Designing an antibody Fv against a DUF4351 domain-containing protein from Nostocales

The target is a DUF4351 domain-containing protein from Nostocales; the sequence may be one domain of it: MSYITTGERIGYERGREEGKQEGEQILVLRQLQKRFGNLPESLRLRIQTLSLNQLEELGEALLDFTAIEDLFNWLDTNQAQ

The binder is an antibody Fv, a heavy-chain and a light-chain variable domain, and the starting design reads: VH: QVQLVQSGSELKKPGASVKVSCKASGYDFTGYVMHWVRQAPGQGLEWMGWINPKLSKPTYADDFKGRFVFSLDTSVSTAYLQISSLKAEDTAVYYCARADQKTGALDYWGQGTLVTVSS VL: DIVMTQSPLSLPVTPGEPASISCKSSQSLLVSENYNRYLAWYLQKPGQSPQLLIYWVSKRASGVPDRFSGSGSGTDFTLKISRVEAEDVGVYYCKQDYNGNAFGQGTKLEIK

Folding the sequences together gives this model.
Amino acid sequence: MSYITTGERIGYERGREEGKQEGEQILVLRQLQKRFGNLPESLRLRIQTLSLNQLEELGEALLDFTAIEDLFNWLDTNQAQ
Amino acid sequence: QVQLVQSGSELKKPGASVKVSCKASGYDFTGYVMHWVRQAPGQGLEWMGWINPKLSKPTYADDFKGRFVFSLDTSVSTAYLQISSLKAEDTAVYYCARADQKTGALDYWGQGTLVTVSS
Amino acid sequence: DIVMTQSPLSLPVTPGEPASISCKSSQSLLVSENYNRYLAWYLQKPGQSPQLLIYWVSKRASGVPDRFSGSGSGTDFTLKISRVEAEDVGVYYCKQDYNGNAFGQGTKLEIK
């Protein structure tokens, strides 16, 4: 059993948060691509810059999307200017 | 007062390596994608790729897959471009540029770093 | 790969007159007919870094004078300067970020 320094703890917490963020991005993007087909890279990147809370909100909202315009409208409303 | 301040010019011989830094200030570094853009002497702008602090891997344009490596140190809000096995054709000004979260447009640019490769 | 082609490559202009720069993409940049967003324009003044002028085809970046306007859709895009001033000298680049990223070759605007 090894001890964790403050620097190692910060690194572990950052790695866990990044993994959670990346996992939710993958799931949301797969759901959107199943519904709307391949998304442009810039649109995928826009989704990949969302906060974890925004990704979770998008994951719920996309259940009601019927057209790609709904995704654009959601992003325009919910992303920082 | 968003700023991107790049490291100074470099004079290198073929086969060497160089690491260009781009220190960001005035914004939340982890919230924005960083792009790298090359401009050879007398030439136009050439997109090299981007790195997203929220993702583990960068994306490279096809011509820059190999000897070019993007990295970050979020503890000092700094992006890096490393070029290994330098060739004379790598002589250029290298820019970092921040992409806006909503639009993806490159809204703030570093001052550029001249890398000169000559024997 | 999406290729961006600018014309003209050199544009001498008399001060006070209009200028127009064309940018054409090898593929459509439309997501849908209502979403035409993946084209931007940059200006590189002599000795300076590039600066953003226009994003989302037609939106002016902060601090950009209203004599600059962008238009277009699909594969054909235009930057217009209604009255060229001496400070507008430099090289203008269009850039797509629909898939990958690519700059046009640049258009050098000069005062004659």

Residues are numbered sequentially along each chain as shown. The structures and outcomes below are all computed by a structural model, not measured; they are likely, but nobody has verified them.

The site is mostly helical. Target Leu45 is a greasy patch, with Gln48 and Thr49 nearby. Around it lie charged and polar residues, including Glu18, Gln21, Glu22, Arg46 and Asp76, as well as Phe72. Target Pro40, Glu41 and Ser42 form one edge.

In the starting design, heavy-chain Val33 and Trp50 pack on target Leu45, and heavy-chain Lys54 reaches target Gln21 and Thr49. Light-chain Arg37 forms a salt bridge with target Asp76, light-chain Tyr35 lies against target Glu69 and Phe72, and light-chain Tyr98 and Asn99 meet target Pro40 and Glu41. Each trial is compared with the baseline, the best design so far.

Trial 1 tests heavy-chain N52R, in CDR-H2. It is predicted to be deleterious, so the baseline stays. Asn52 makes only light contact with target Leu45, Gln48 and Thr49; with Arg52 the model finds no reliable placement. A long, charged side chain is probably a poor match for the surface around Leu45.

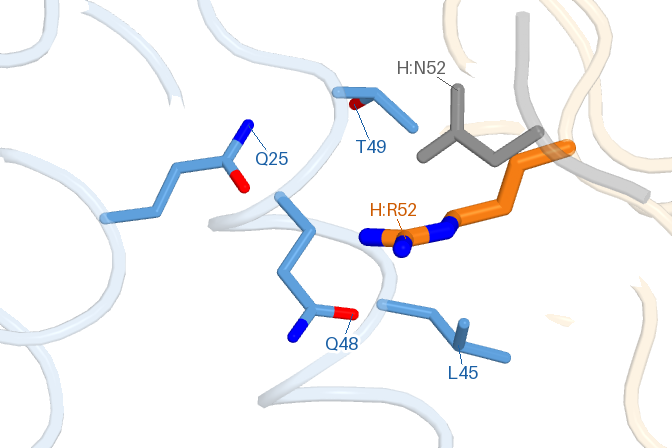
Heavy-chain N52R, with the old side chain in gray, the new one in orange, and target Gln25, Leu45, Gln48 and Thr49 in blue. These views use one predicted model apiece and draw its polar contacts as dashes; the text follows the consensus of the predictions, so the two can differ.

Trial 2 tests light-chain Y98H, in CDR-L3. The variant scores below the baseline, which is kept. Tyr98 packs on target Pro40 and shares a backbone-to-backbone hydrogen bond with target Glu41. No dependable pose is predicted for His98. Histidine is smaller and more polar than tyrosine, which may suit Pro40 less well.

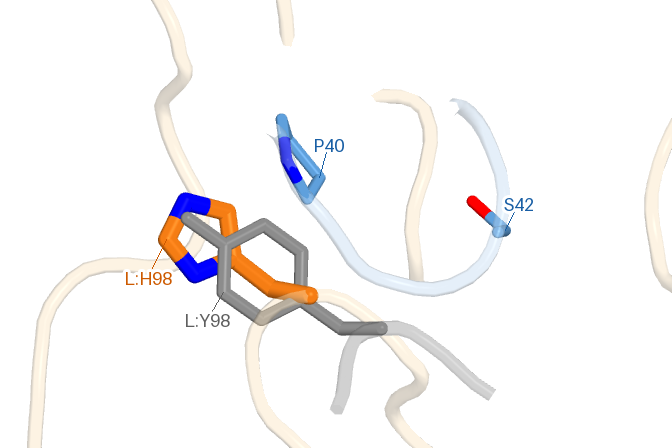
Light-chain Y98H beside target Pro40 and Ser42.

Trial 3 combines heavy-chain V33I + light-chain S32G + light-chain R37Y. Together they are computed to be unfavorable, and the baseline is unchanged. Before the change, Val33 packs on target Leu45, Ser32 hydrogen-bonds to target Glu69, and Arg37 pairs with target Asp76. The new complex has no trustworthy pose. Losing the positive charge opposite Asp76 may contribute, but the trial cannot separate the three mutations.

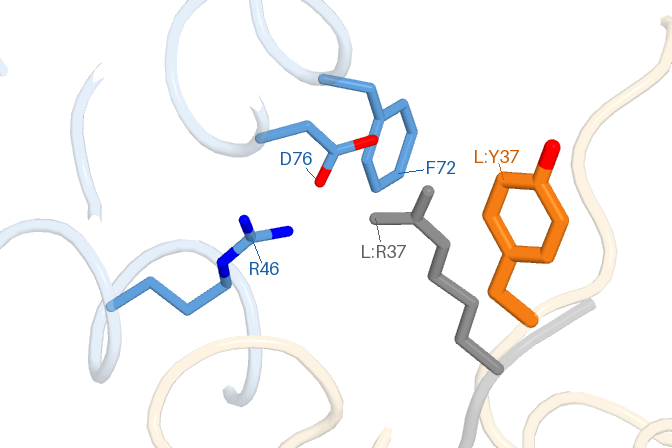
Light-chain R37Y near target Arg46, Phe72 and Asp76.

Trial 4 tests light-chain N99K. It is predicted to impair binding, and the baseline stands. Asn99, in CDR-L3, hydrogen-bonds to the backbone of target Glu41; for Lys99 the model gives no pose worth interpreting. Lysine is longer and charged, so it may not fit where the compact asparagine does.

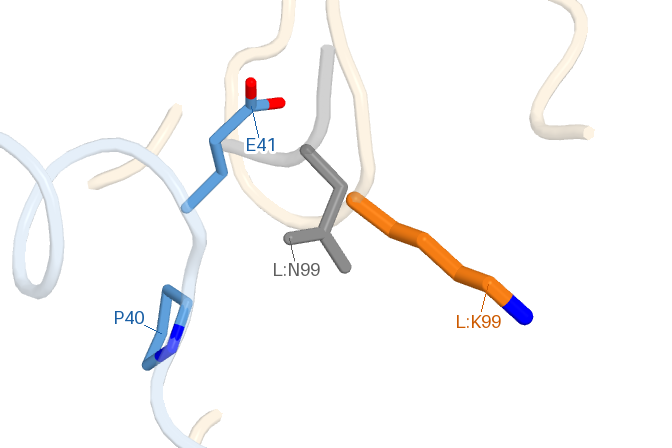
Light-chain N99K beside target Pro40 and Glu41.

Trial 5 pairs heavy-chain V33I + light-chain Y38F. The pair is predicted to be neutral, so the baseline is retained. Ile33 keeps target Leu45 and adds Thr49, while Phe38 keeps target Ser42 and adds Pro40. Elsewhere, light-chain Tyr35 loses its contacts with target Glu69 and Asn73, and light-chain Arg37 no longer packs on target Phe72. The gains and losses may roughly cancel.

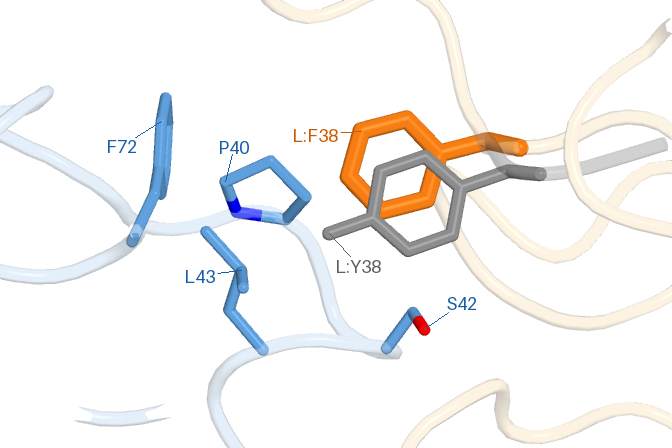
Light-chain Y38F with target Pro40, Ser42, Leu43 and Phe72.

Trial 6 tests heavy-chain K54R, in CDR-H2. This single mutation is predicted to improve binding, and it becomes the new baseline. Lys54 packs on target Gln21 and Thr49. Arg54 keeps both, adds target Leu50 and Ser51, and hydrogen-bonds to the backbone of Thr49. The positive charge is unchanged, so arginine's larger, hydrogen-bond-rich end group is the likely advantage.

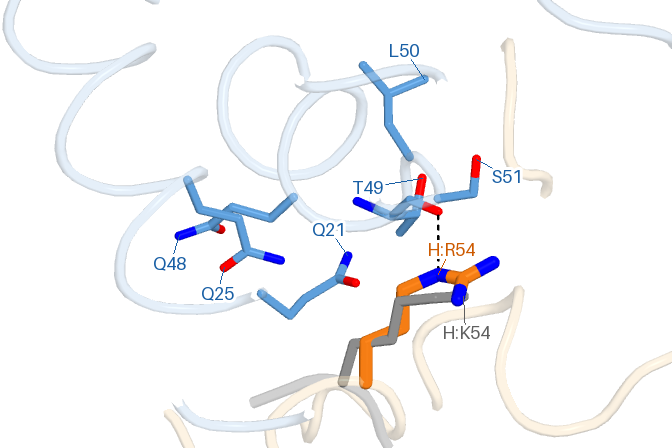
Heavy-chain K54R with target Gln21, Gln25, Gln48, Thr49, Leu50 and Ser51.

Trial 7 combines heavy-chain G31I + heavy-chain G104P + light-chain Y35H. The combination scores below the baseline, which does not move. Ile31 and Pro104 touch the target as lightly as the glycines did. His35 still packs on target Glu69 and Phe72 but loses the hydrogen bond to Asn73. Heavy-chain Asn52, Arg54 and Leu55 also each lose a contact, so weaker CDR-H2 engagement is a plausible reason, though no one mutation can be blamed.

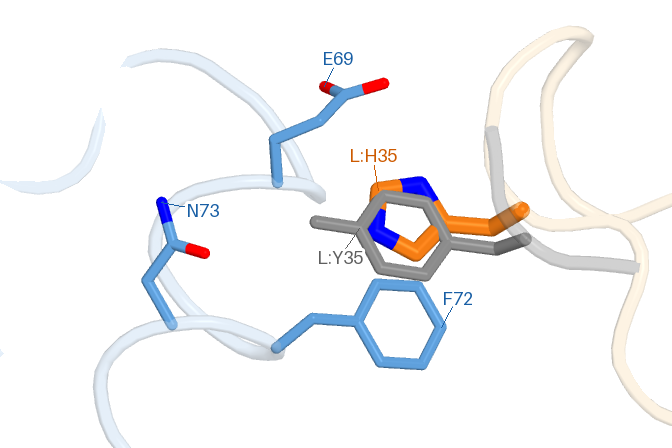
Light-chain Y35H near target Glu69, Phe72 and Asn73.

Trial 8 pairs heavy-chain R54H + light-chain D97H. It is predicted to be strongly deleterious, and the baseline remains. Arg54 has the contacts gained in trial 6, and Asp97 hydrogen-bonds to target Ser42. With both histidines, no credible pose emerges. Histidine is shorter than arginine and often uncharged, which may cost the reach at position 54, but the change at 97 could matter too.

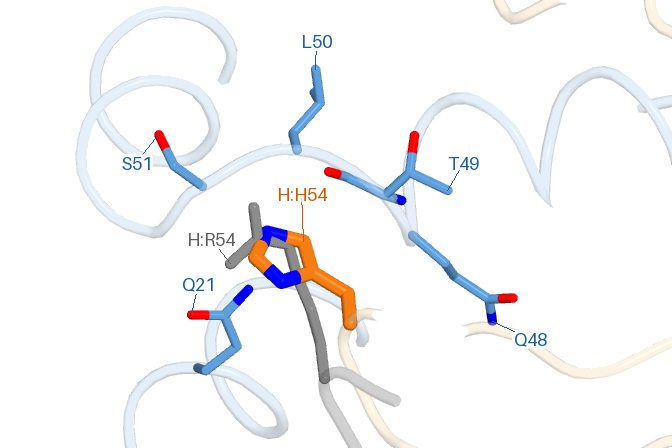
Heavy-chain R54H with target Gln21, Gln48, Thr49, Leu50 and Ser51.

Trial 9 tests heavy-chain V33N. Alone, it scores far below the baseline, which is kept. Val33, in CDR-H1, sits lightly against target Leu45 and Thr49 here, and the Asn33 version has no reliable pose. The two side chains are similar in size, so the likely problem is polarity: asparagine is a poor partner for leucine.

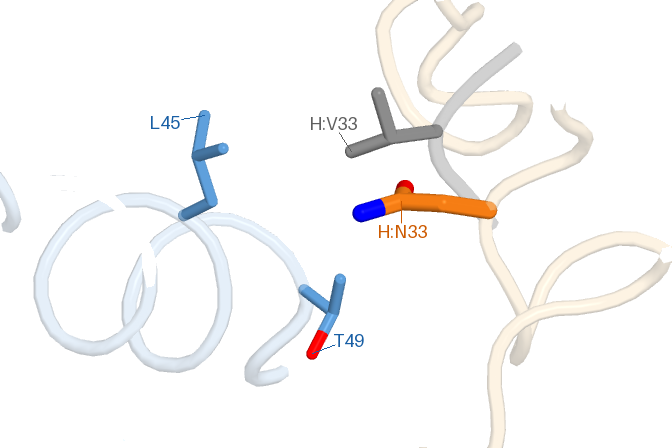
Heavy-chain V33N near target Leu45 and Thr49.

Trial 10 pairs heavy-chain N52I + light-chain N34Y. The pair is computed to be favorable and becomes the new baseline. Asn52 hydrogen-bonds to the backbone of target Gln48; Ile52 instead packs on target Leu45 and Gln48. Light-chain Asn34 has no steady target contact, whereas Tyr34 packs on target Glu69 and hydrogen-bonds to it. Greasy contact with Leu45 and a new polar contact may both help, but their shares are unknown.

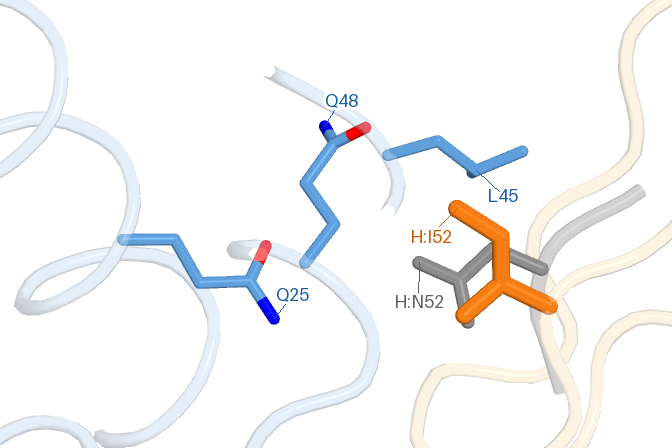
Heavy-chain N52I with target Gln25, Leu45 and Gln48.

Trial 11 pairs heavy-chain L55N + heavy-chain A99Q. It is predicted to be neutral, leaving the baseline in place. Leu55 packs on target Glu22, while Asn55 only grazes target Gln25; Gln99 lightly meets target Leu45. Heavy-chain Tyr32 gains contacts with target Gln81, but heavy-chain Lys102 loses its backbone hydrogen bond to target Arg46. The exchange looks roughly even.

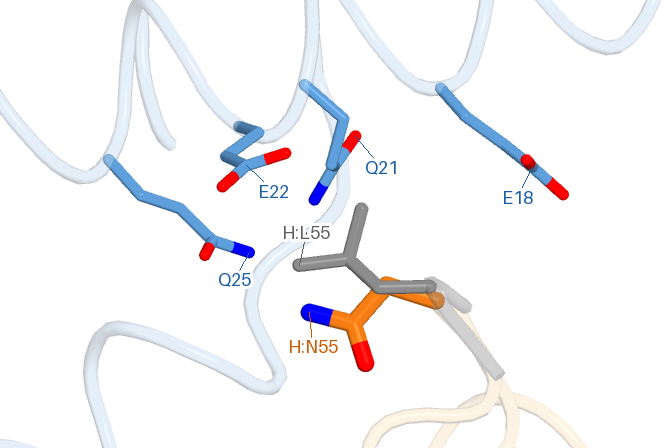
Heavy-chain L55N near target Glu18, Gln21, Glu22 and Gln25.

Trial 12 pairs heavy-chain G31N + light-chain Y38F. It is predicted to impair binding, so the baseline holds. Asn31 touches target Thr49 no more than Gly31 does. Phe38 keeps target Pro40 and Ser42 and even adds Phe72. These contacts do not explain the result.

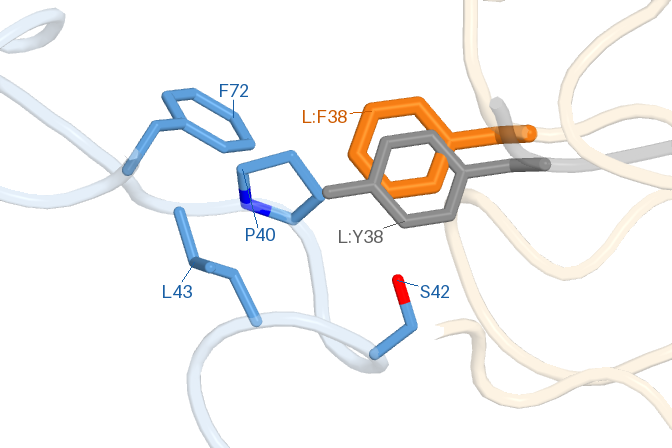
Light-chain Y38F with target Pro40, Ser42, Leu43 and Phe72.

Trial 13 combines heavy-chain G31N + heavy-chain R54K + light-chain Y38Q. The set scores far below the baseline, which is unchanged. Lys54 keeps the hydrogen bond to the backbone of target Thr49 and gains Gln21, but loses Leu50 and Ser51. Gln38 hydrogen-bonds to target Ser42 but no longer packs on Pro40. Heavy-chain Val33 also loses Leu45. Reduced packing may be the cause, with the blame still shared.

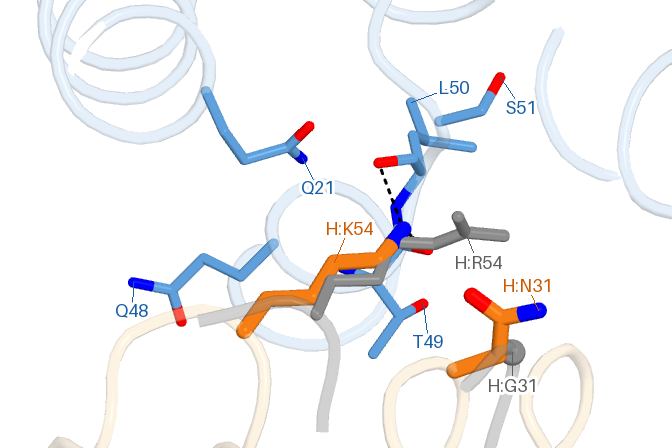
Heavy-chain R54K and G31N with target Gln21, Gln48, Thr49, Leu50 and Ser51.

Trial 14 tests heavy-chain G104Y, in CDR-H3. By itself it is predicted to be deleterious, and the baseline stays. Gly104 has no steady target contact. Tyr104 packs on target Leu45, Arg46 and Thr49 and hydrogen-bonds to Thr49, yet heavy-chain Arg54 loses Leu50 and heavy-chain Lys102 loses hydrogen bonds to Arg46 and Asp76. The bulky ring may displace better contacts.

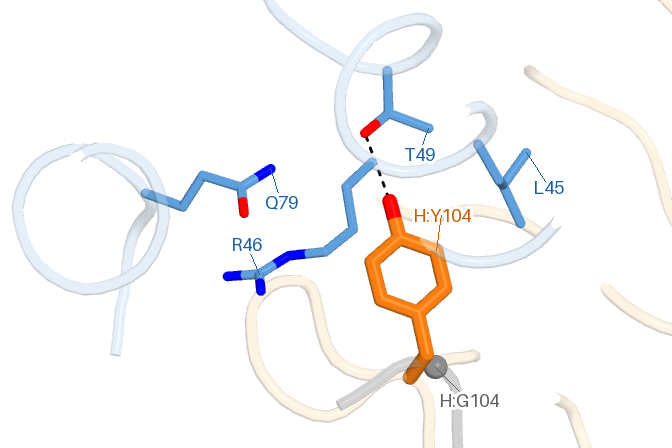
Heavy-chain G104Y near target Leu45, Arg46, Thr49 and Gln79.

Trial 15 combines heavy-chain A99Q + light-chain D97N + light-chain Y98L. The trio is predicted to be beneficial and becomes the new baseline. Leu98 still packs on target Pro40, but its backbone pairs only with target Ser42, no longer with Glu41. Asn97 touches Ser42 more lightly than Asp97 did, and Gln99 lightly meets Leu45. Heavy-chain Gln101 gains a backbone hydrogen bond to target Arg46 and packs on Thr49, while Lys102 loses its own bond to Arg46. The contacts mostly trade places and do not clearly account for the gain.

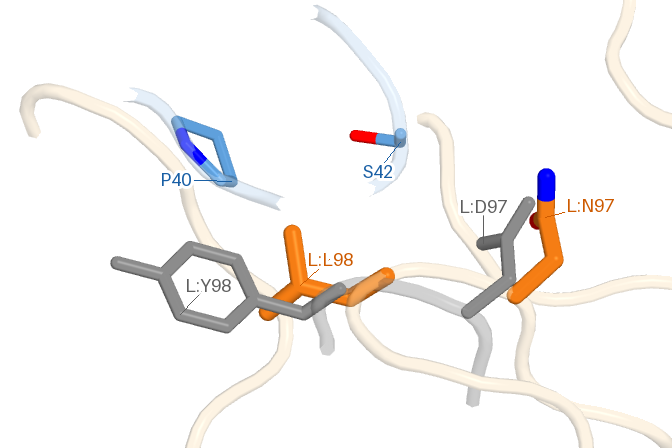
Light-chain Y98L and D97N beside target Pro40 and Ser42.

Trial 16 pairs heavy-chain Q101N + heavy-chain G104Y. It is computed to be highly unfavorable, and the baseline is kept. Gln101 packs on target Thr49 and its backbone bonds to Arg46; with the pair in place, no pose can be trusted. Asparagine's shorter reach and tyrosine's bulk are both possible reasons.

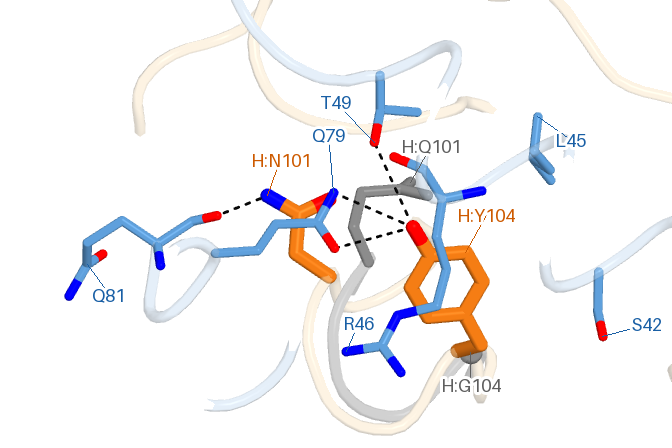
Heavy-chain Q101N and G104Y near target Ser42, Leu45, Arg46, Thr49, Gln79 and Gln81.

Trial 17 pairs heavy-chain G104Y + light-chain Y38F. The variant scores below the baseline, which stands. Tyr104 packs on target Ser42, Leu43 and Arg46 and hydrogen-bonds to Arg46, and Phe38 still packs on Ser42. Light-chain Arg37, however, loses its packing on target Phe72. As in trial 14, the large ring's own contacts may come at its neighbors' expense.

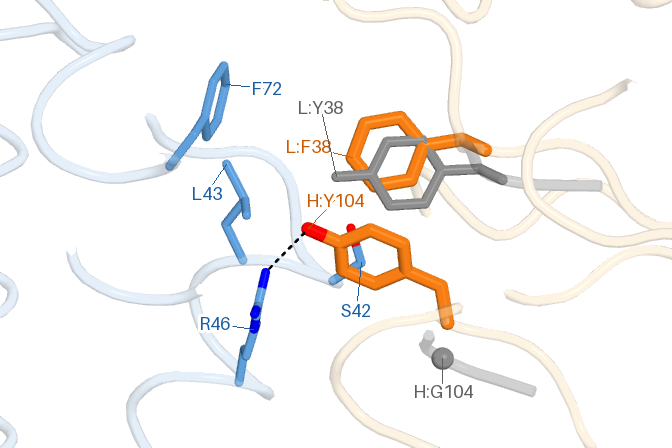
Heavy-chain G104Y and light-chain Y38F with target Ser42, Leu43, Arg46 and Phe72.

The best design is therefore the one from trial 15, predicted to be far better than the start. It carries heavy-chain N52I + K54R + A99Q and light-chain N34Y + D97N + Y98L: VH: QVQLVQSGSELKKPGASVKVSCKASGYDFTGYVMHWVRQAPGQGLEWMGWIIPRLSKPTYADDFKGRFVFSLDTSVSTAYLQISSLKAEDTAVYYCARQDQKTGALDYWGQGTLVTVSS VL: DIVMTQSPLSLPVTPGEPASISCKSSQSLLVSEYYNRYLAWYLQKPGQSPQLLIYWVSKRASGVPDRFSGSGSGTDFTLKISRVEAEDVGVYYCKQNLNGNAFGQGTKLEIK

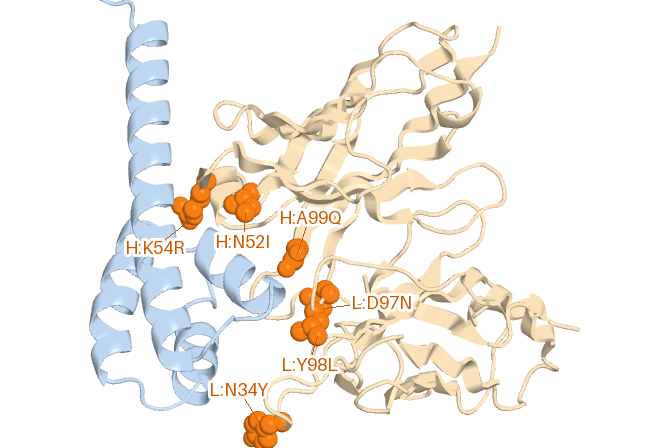
The whole final complex, with the target in pale blue, the binder in pale orange, and side chains that differ from the start as orange spheres.

What does this target want from a binder? Around target Leu45, the predictions favor hydrophobic side chains: valine at heavy-chain 33, where asparagine alone is strongly unfavorable, and isoleucine at 52, where arginine fails, although isoleucine was tested only alongside light-chain N34Y. Heavy-chain 54 favors arginine, whose gain over lysine was seen in isolation.

On the light chain, position 98 favors a hydrophobic residue against target Pro40. Histidine fails there alone, while leucine succeeds within a trio. Asparagine suits position 99, where its side chain bonds to the backbone of target Glu41, and lysine is disfavored. Arg37, with its salt bridge to target Asp76, and Tyr35, against Glu69 and Phe72, look worth keeping, though each was replaced only in losing combinations. Tyr38 is also the safer choice: phenylalanine never helped, but it was never tested alone.

Finally, avoid bulk at heavy-chain 104. Tyrosine there scores lower alone and in both pairs, even when it makes new contacts. An added contact is worth having only if the rest of the interface survives it.